# Substitutions in a nanobody designed against an Anaerolineae response regulator

The target is a response regulator from an Anaerolineae bacterium, possibly a single domain of it.

Target sequence: MRTYIVTDQPQLQSAIQFLLDHQPHFSVVDSIDQKNFILPQIEAAPPELILLDWDMLGQATIELLEMLSLLEEQPKVLVFSLRPEVERVALQAGANVFICKSDSPEKLVKVLRKLIEPEIQP

Starting nanobody, numbered sequentially: DVQLVESGGGLVQPGGSLRLSCAASESISDIDTMAWYRQGPGEQRELVAVIWGSGTAKYADSVKGRFTISRDNAKNMVYLLMSNLRPEDTAVYYCNRPLDGPWGQGTQVTVSS

Here is the predicted structure of the unmutated complex.
Amino acid sequence: MRTYIVTDQPQLQSAIQFLLDHQPHFSVVDSIDQKNFILPQIEAAPPELILLDWDMLGQATIELLEMLSLLEEQPKVLVFSLRPEVERVALQAGANVFICKSDSPEKLVKVLRKLIEPEIQP
Amino acid sequence: DVQLVESGGGLVQPGGSLRLSCAASESISDIDTMAWYRQGPGEQRELVAVIWGSGTAKYADSVKGRFTISRDNAKNMVYLLMSNLRPEDTAVYYCNRPLDGPWGQGTQVTVSS
């Protein structure tokens, strides 16, 4: 999956980059650390997956998710935050999965696997 | 920060048309994405239309086929042409660069019931 990392925290970007470089099926192709470059870059080179830092954009994250929903080929979106209460809002706005920044790297890998698995019917 | 001023709202009958204008205080880059939003009484602000830097336009399902977004970067203007207006289109309409703040005062559109 062609993957964008969207965060303004360089240490977090590097940690996620390192983790994904050791995972099959994921390729980090861009990292975006300024909000005004998010939409131009997504249009110019559409990703398949976005790892999106809620704590960078705050409530504007909802706006970004809404704009992504208008694309013909919508990327999958993992939202991450220090604030676990954000999960419901992020999923309701269109995120595919959520992870708390305090969660282990193993949980990030587990959550990412859900994005490549077929949806399980009840 | 770009300051954006909306105008062109008013009272119209159902089925009518309006053209909203958005004037930017400084040049809008040809890579900037621009958008129109609306907020009805007691509602959350919602995205109505977006025009990407490429000129590609996308619309919310509720307005698709009735509204047209356009831009004129030489004049620092963004427009929203609204046709076949319905009472549920009644709202304050805002223009903005997405993910950017703060919001302007907007322009009121009222479609008579």

All structures and binding changes described here are computational predictions, unconfirmed by measurement.

## I31→T and K58→R

After I31→T and K58→R, predicted affinity is about the same, and the starting design remains the incumbent, the best so far. In CDR2, arginine preserves lysine's packing against target L70, adding a hydrogen bond to its backbone and a salt bridge to target E72. In CDR1, threonine loses isoleucine's marginal contact with target P40. The added polar contacts bring no evident net gain.

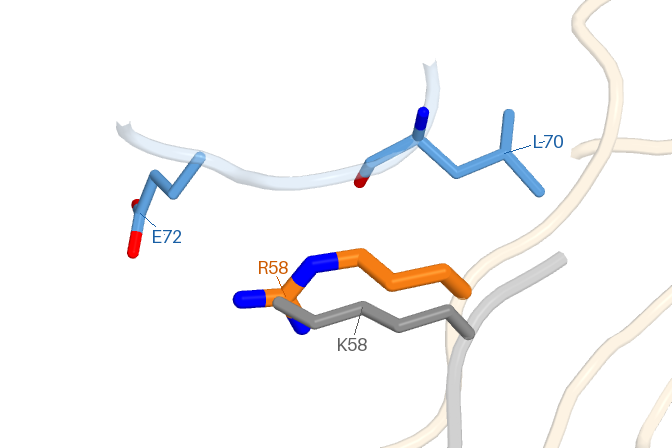
K58→R beside target L70 and E72, with the old side chain gray, the new one orange and target residues blue. These views use one predicted model apiece and draw its polar contacts as dashes; the text goes by what most predictions agree on, which may be fewer bonds.

## S54→L and L99→S

The computed verdict on S54→L and L99→S is much worse, with no reliable binding pose. In the incumbent, S54 hydrogen-bonds to target E43, while L99 in CDR3 nestles among target I38, L39, A60, E63 and L64. Leucine cannot supply the former bond, and serine offers little for the largely nonpolar pocket, so either could be responsible.

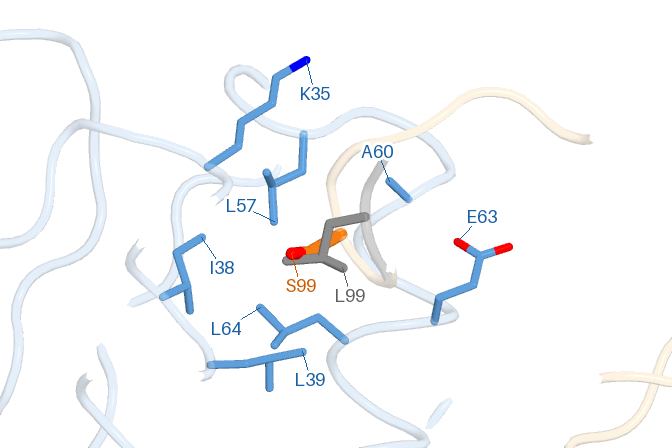
L99→S amid target residues including I38, L39, A60 and L64.

## W52→K and L99→W

Predicted binding with W52→K and L99→W worsens sharply, and the model cannot place the binder confidently. Lysine removes the CDR2 ring that lies against target L39, E43 and L71. Tryptophan keeps position 99 hydrophobic but may be too bulky for the pocket.

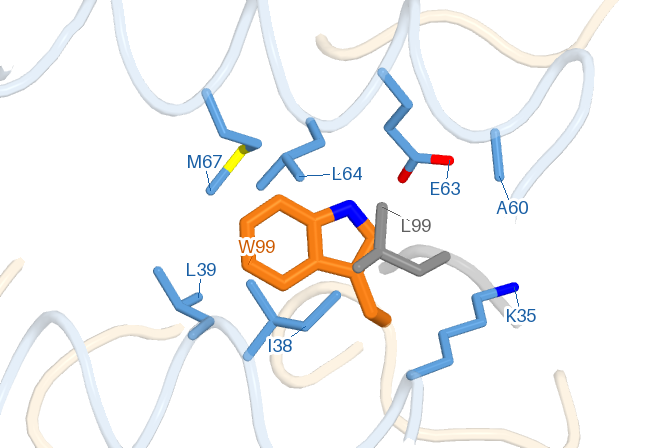
L99→W with nearby target L39, A60, E63 and L64.

## W52→Y and L99→H

W52→Y and L99→H leave the nanobody a far weaker predicted binder, again without a dependable pose. Tyrosine retains an aromatic ring for target L39, so suspicion falls more on histidine, which is flatter and more polar than the leucine it displaces.

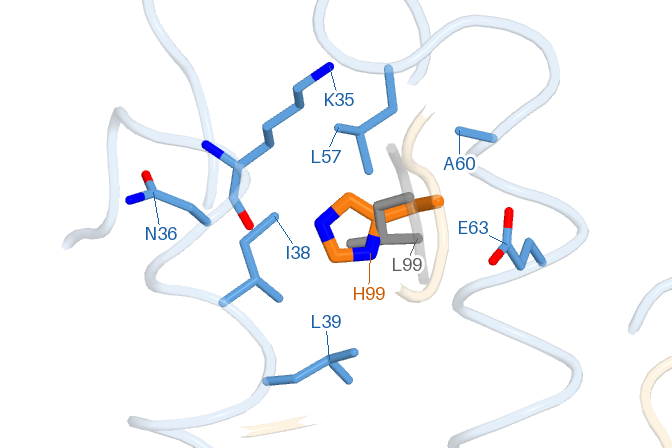
L99→H overlaid on the earlier design's pose, near target K35, I38, L39 and A60.

## W52→F and D100→Y

After W52→F and D100→Y, predicted affinity is higher, and this variant becomes the incumbent. Phenylalanine keeps the packing on target L39 and E43 but relinquishes L71. In CDR3, tyrosine trades aspartate's salt bridge with target K35 for packing against that lysine.

Binder L99 also gains packing and a backbone hydrogen bond with target K35, and binder T56 now bonds to target E43. A closer overall fit may outweigh the lost charge pair, although neither substitution can be credited alone.

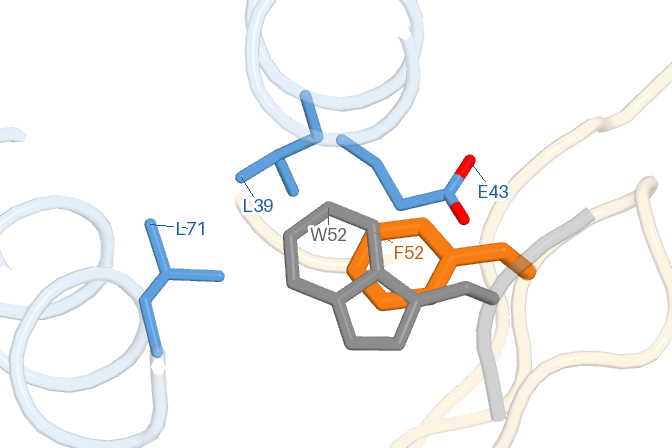
W52→F beside target L39, E43 and L71.

## D32→K and L99→T

For D32→K and L99→T, the prediction is much worse, and no credible pose emerges. The first reverses a CDR1 charge where the incumbent rests against target P40. The second puts a short, polar side chain in leucine's pocket, where it probably cannot span target L39, A60 and L64.

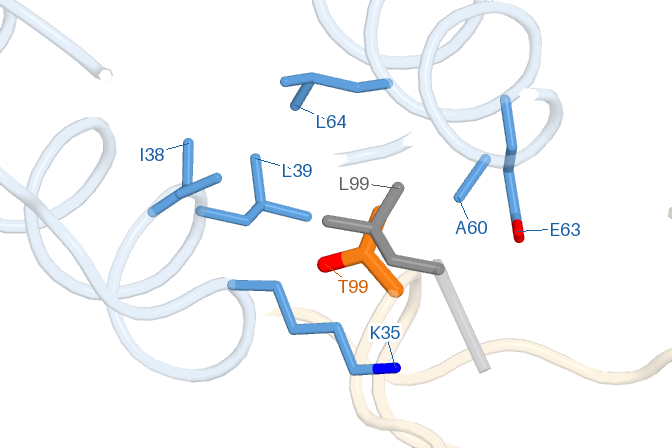
L99→T among target K35, I38, L39, A60, E63 and L64.

## D32→E and Y100→R

Modelled binding with D32→E and Y100→R worsens. Glutamate loses the contact with target P40, and arginine only grazes target K35 and N36, perhaps repelled by the lysine. Binder L99 loses its hold on target K35, and binder F52 shifts from target L39 to L71. New contacts between framework Y37 and target E63 evidently do not compensate.

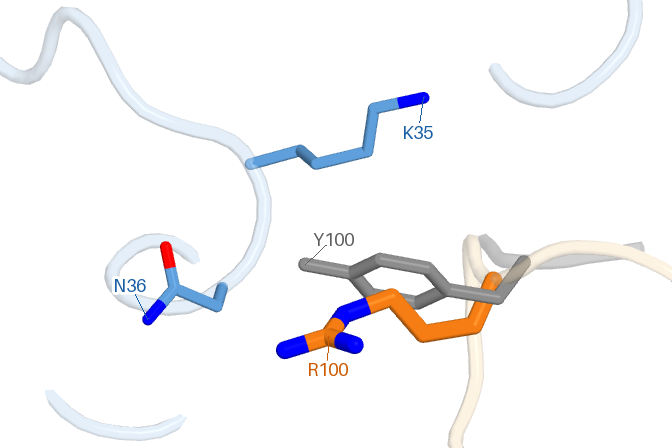
Y100→R near target K35 and N36.

## T56→K and L99→R

T56→K and L99→R make for a much weaker predicted binder whose placement is uncertain. Lysine removes the hydroxyl that bonds to target E43, though it could in principle pair with that acid. Arginine seems the likelier liability, bringing a long, charged group to a mostly hydrophobic pocket.

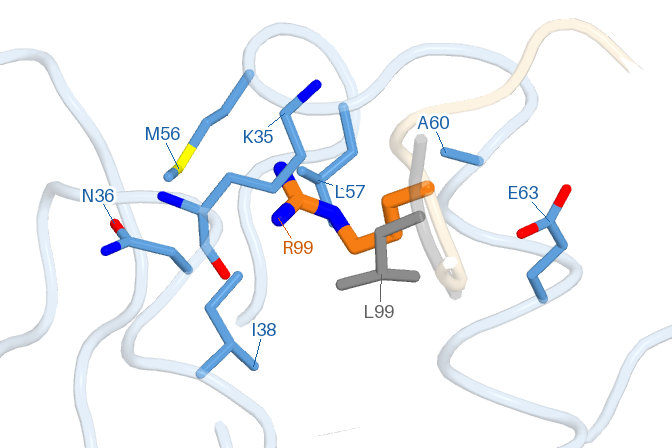
L99→R overlaid on the earlier design's pose, near target K35, I38, A60 and E63.

## Y59→N and Y100→S

After Y59→N and Y100→S, computed affinity is lower. Binder position 59 only brushes target L70 with either side chain. Serine at 100, however, gives up the packing on target K35 and scarcely reaches N36, while binder L99 also loses its packing on that lysine. Together with the arginine variant, this suggests that a ring at 100 helps seat CDR3.

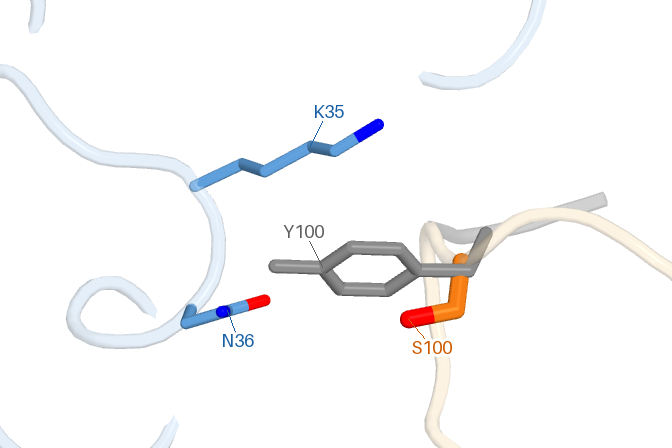
Y100→S beside target K35 and N36.

## T33→V and P98→L

In a word, the prediction for T33→V and P98→L is better, and the pair is carried forward. Both retain their partners: target L39 for CDR1 position 33, and target L39 and M67 for CDR3 position 98. Elsewhere, binder V50 gains packing on target L70, and binder K58 on target L71. The more hydrophobic side chains plausibly cover this nonpolar surface better, but their contributions are not separated.

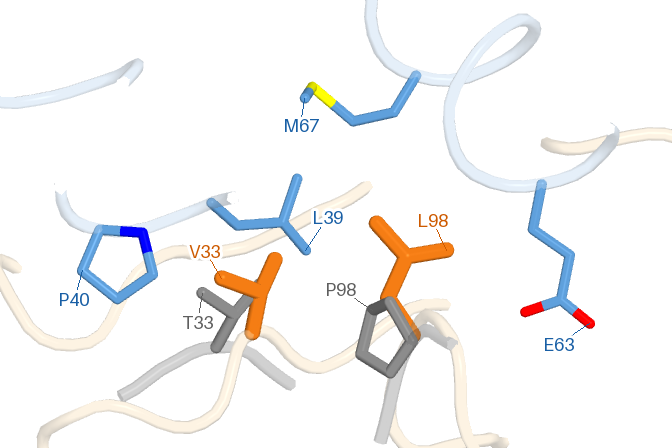
P98→L and T33→V with target L39, P40, E63 and M67.

## F52→H and S54→E

Predicted binding with F52→H and S54→E deteriorates greatly, leaving no trustworthy pose. Histidine makes the ring against target L39 more polar. Glutamate replaces a hydrogen-bond donor to target E43 with a like charge, which probably repels it.

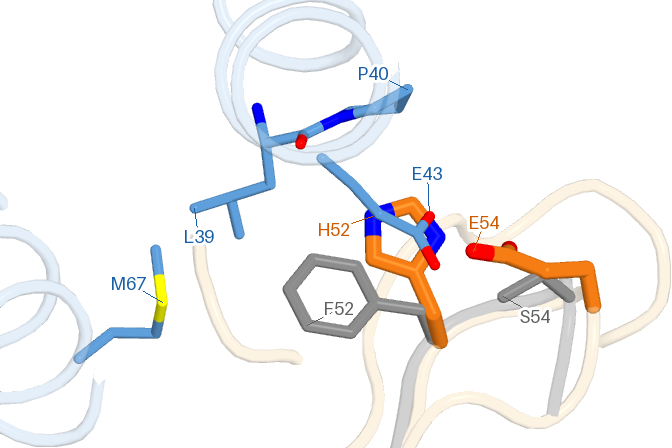
F52→H and S54→E overlaid on the earlier design's pose, near target L39, P40, E43 and M67.

## V33→T and N96→H

V33→T and N96→H leave the nanobody a stronger predicted binder and the new incumbent. The restored threonine contacts target L39 just as valine does. In CDR3, asparagine hardly reaches target E63, whereas the larger histidine both packs against it and hydrogen-bonds to it, the likeliest source of the gain. Binder F52 also picks up target M67, while binder L99 stops packing on target E63.

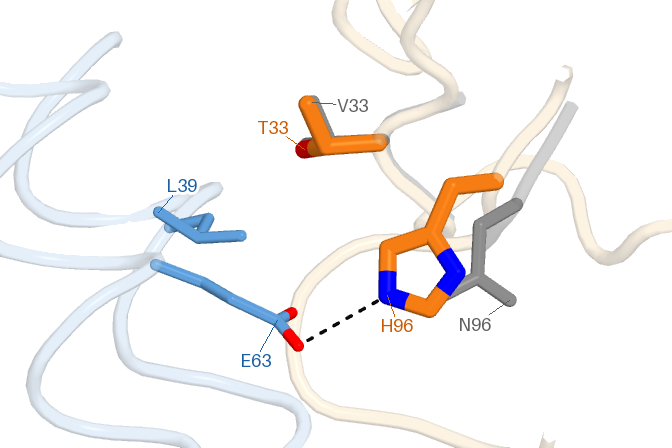
V33→T and N96→H with target L39 and E63.

## T33→M and L99→K

After T33→M and L99→K, expected affinity is far lower, and the pose is unresolved. Methionine may crowd target L39, where the smaller threonine and valine both fit. Lysine would bring a positive charge into leucine's pocket, close to target K35.

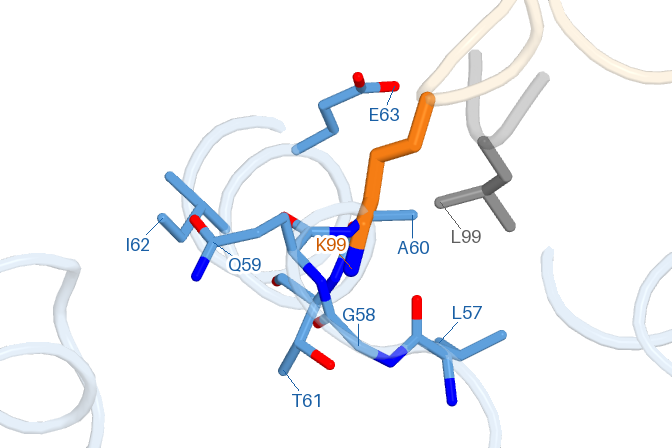
L99→K overlaid on the earlier design's pose, near target L57, A60 and E63.

## L98→I and L99→G

The modelled result of L98→I and L99→G is worse. Isoleucine keeps the packing on target L39 and M67 and adds E63. Glycine preserves the backbone hydrogen bonds to target K35 and E63 but loses all of leucine's packing, which probably explains the decline. The contacts do not reveal why a pose survives here but not in the serine or threonine variants at 99.

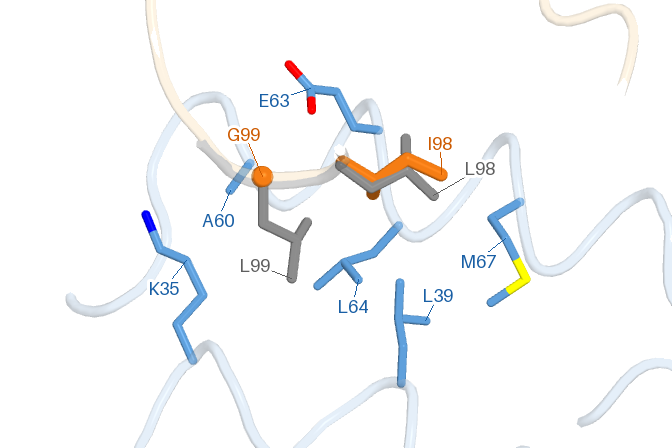
L99→G and L98→I with target K35, L39, A60, E63, L64 and M67.

## T33→P and K58→R

Computed binding with T33→P and K58→R worsens markedly. Proline still touches target L39, and arginine keeps target L70 but not L71. Three other contacts disappear: binder I31 with target N36, binder V50 with target L70, and binder L98 with target M67. Because K58→R appears earlier in a neutral variant, distortion of CDR1 by proline is the more plausible cause.

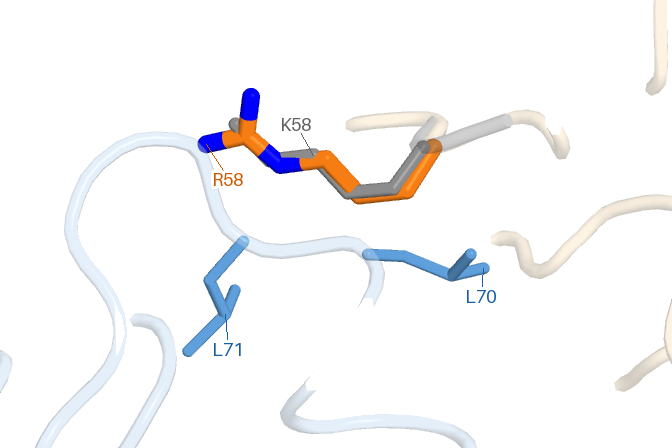
K58→R beside target L70 and L71.

## S54→K and Y100→W

S54→K and Y100→W leave an about equally good predicted binder, so the incumbent stands. Lysine replaces serine's hydrogen bond to target E43 with packing and a backbone bond, and binder G55 adds another. Tryptophan packs on target K35 and N36 but loses tyrosine's bond to the N36 backbone. These exchanges appear to balance, consistent with either ring serving at 100.

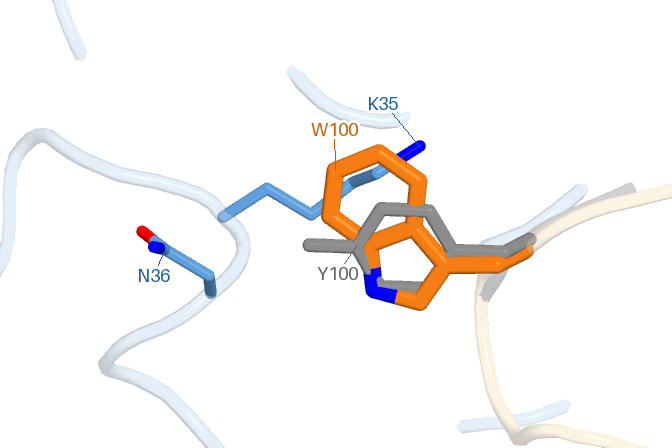
Y100→W beside target K35 and N36.

## H96→N and L99→G

After H96→N and L99→G, predicted affinity is much lower. Asparagine makes no stable target contact, and glycine now loses the backbone bonds as well as the packing, merely skimming target E63. Binder V50 also leaves target L70. The fall exceeds that of the earlier glycine variant, suggesting that H96 helps hold CDR3 in place, although the two variants also differ at 98.

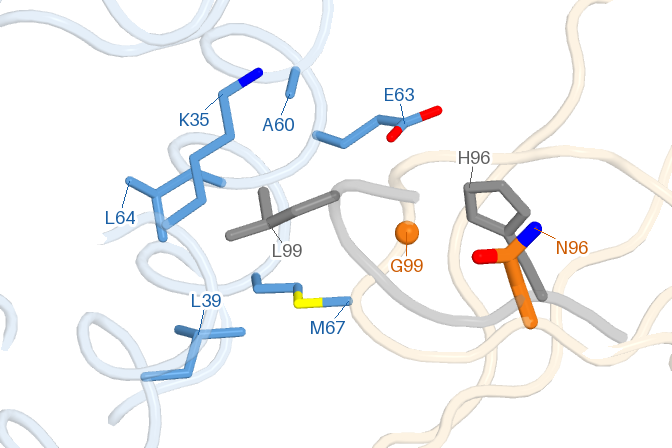
L99→G and H96→N with target K35, L39, A60, E63, L64 and M67.

## The design and the target's preferences

The best design carries W52→F, N96→H, P98→L and D100→Y, with position 33 back at threonine. It is predicted to bind far better than the start, through a confidently modelled interface.

Final sequence: DVQLVESGGGLVQPGGSLRLSCAASESISDIDTMAWYRQGPGEQRELVAVIFGSGTAKYADSVKGRFTISRDNAKNMVYLLMSNLRPEDTAVYYCHRLLYGPWGQGTQVTVSS

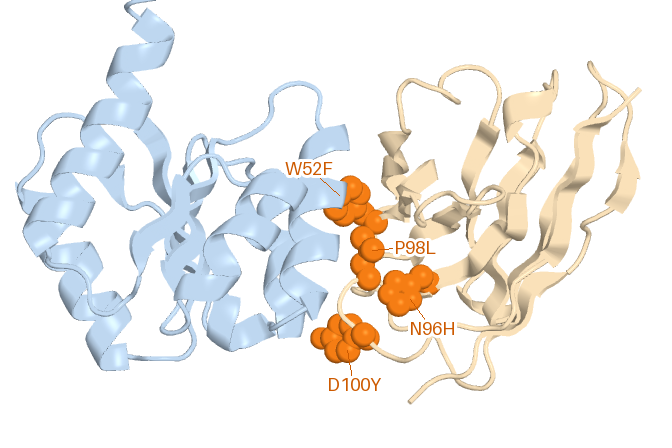
The final complex, with the target pale blue, the binder pale orange and side chains differing from the start as orange spheres.

The predictions favor hydrophobic coverage of the target's helical face around L39, L64, M67 and L70, supplied by binder L47, V50, F52, L98 and L99. Leucine at 99 appears especially important: every variant replacing it fares worse, although each also carries a second substitution.

Around this core, they favor histidine at binder position 96 for target E63, tyrosine or tryptophan at 100 against target K35, and hydrogen-bond donors at 54 and 56 for target E43. Position 33 suits a compact threonine or valine.

On the same paired evidence, the choices to avoid are polar, charged, oversized or absent side chains at 99, histidine or lysine at 52, an acid facing target E43, serine or arginine at 100, and proline or methionine at 33.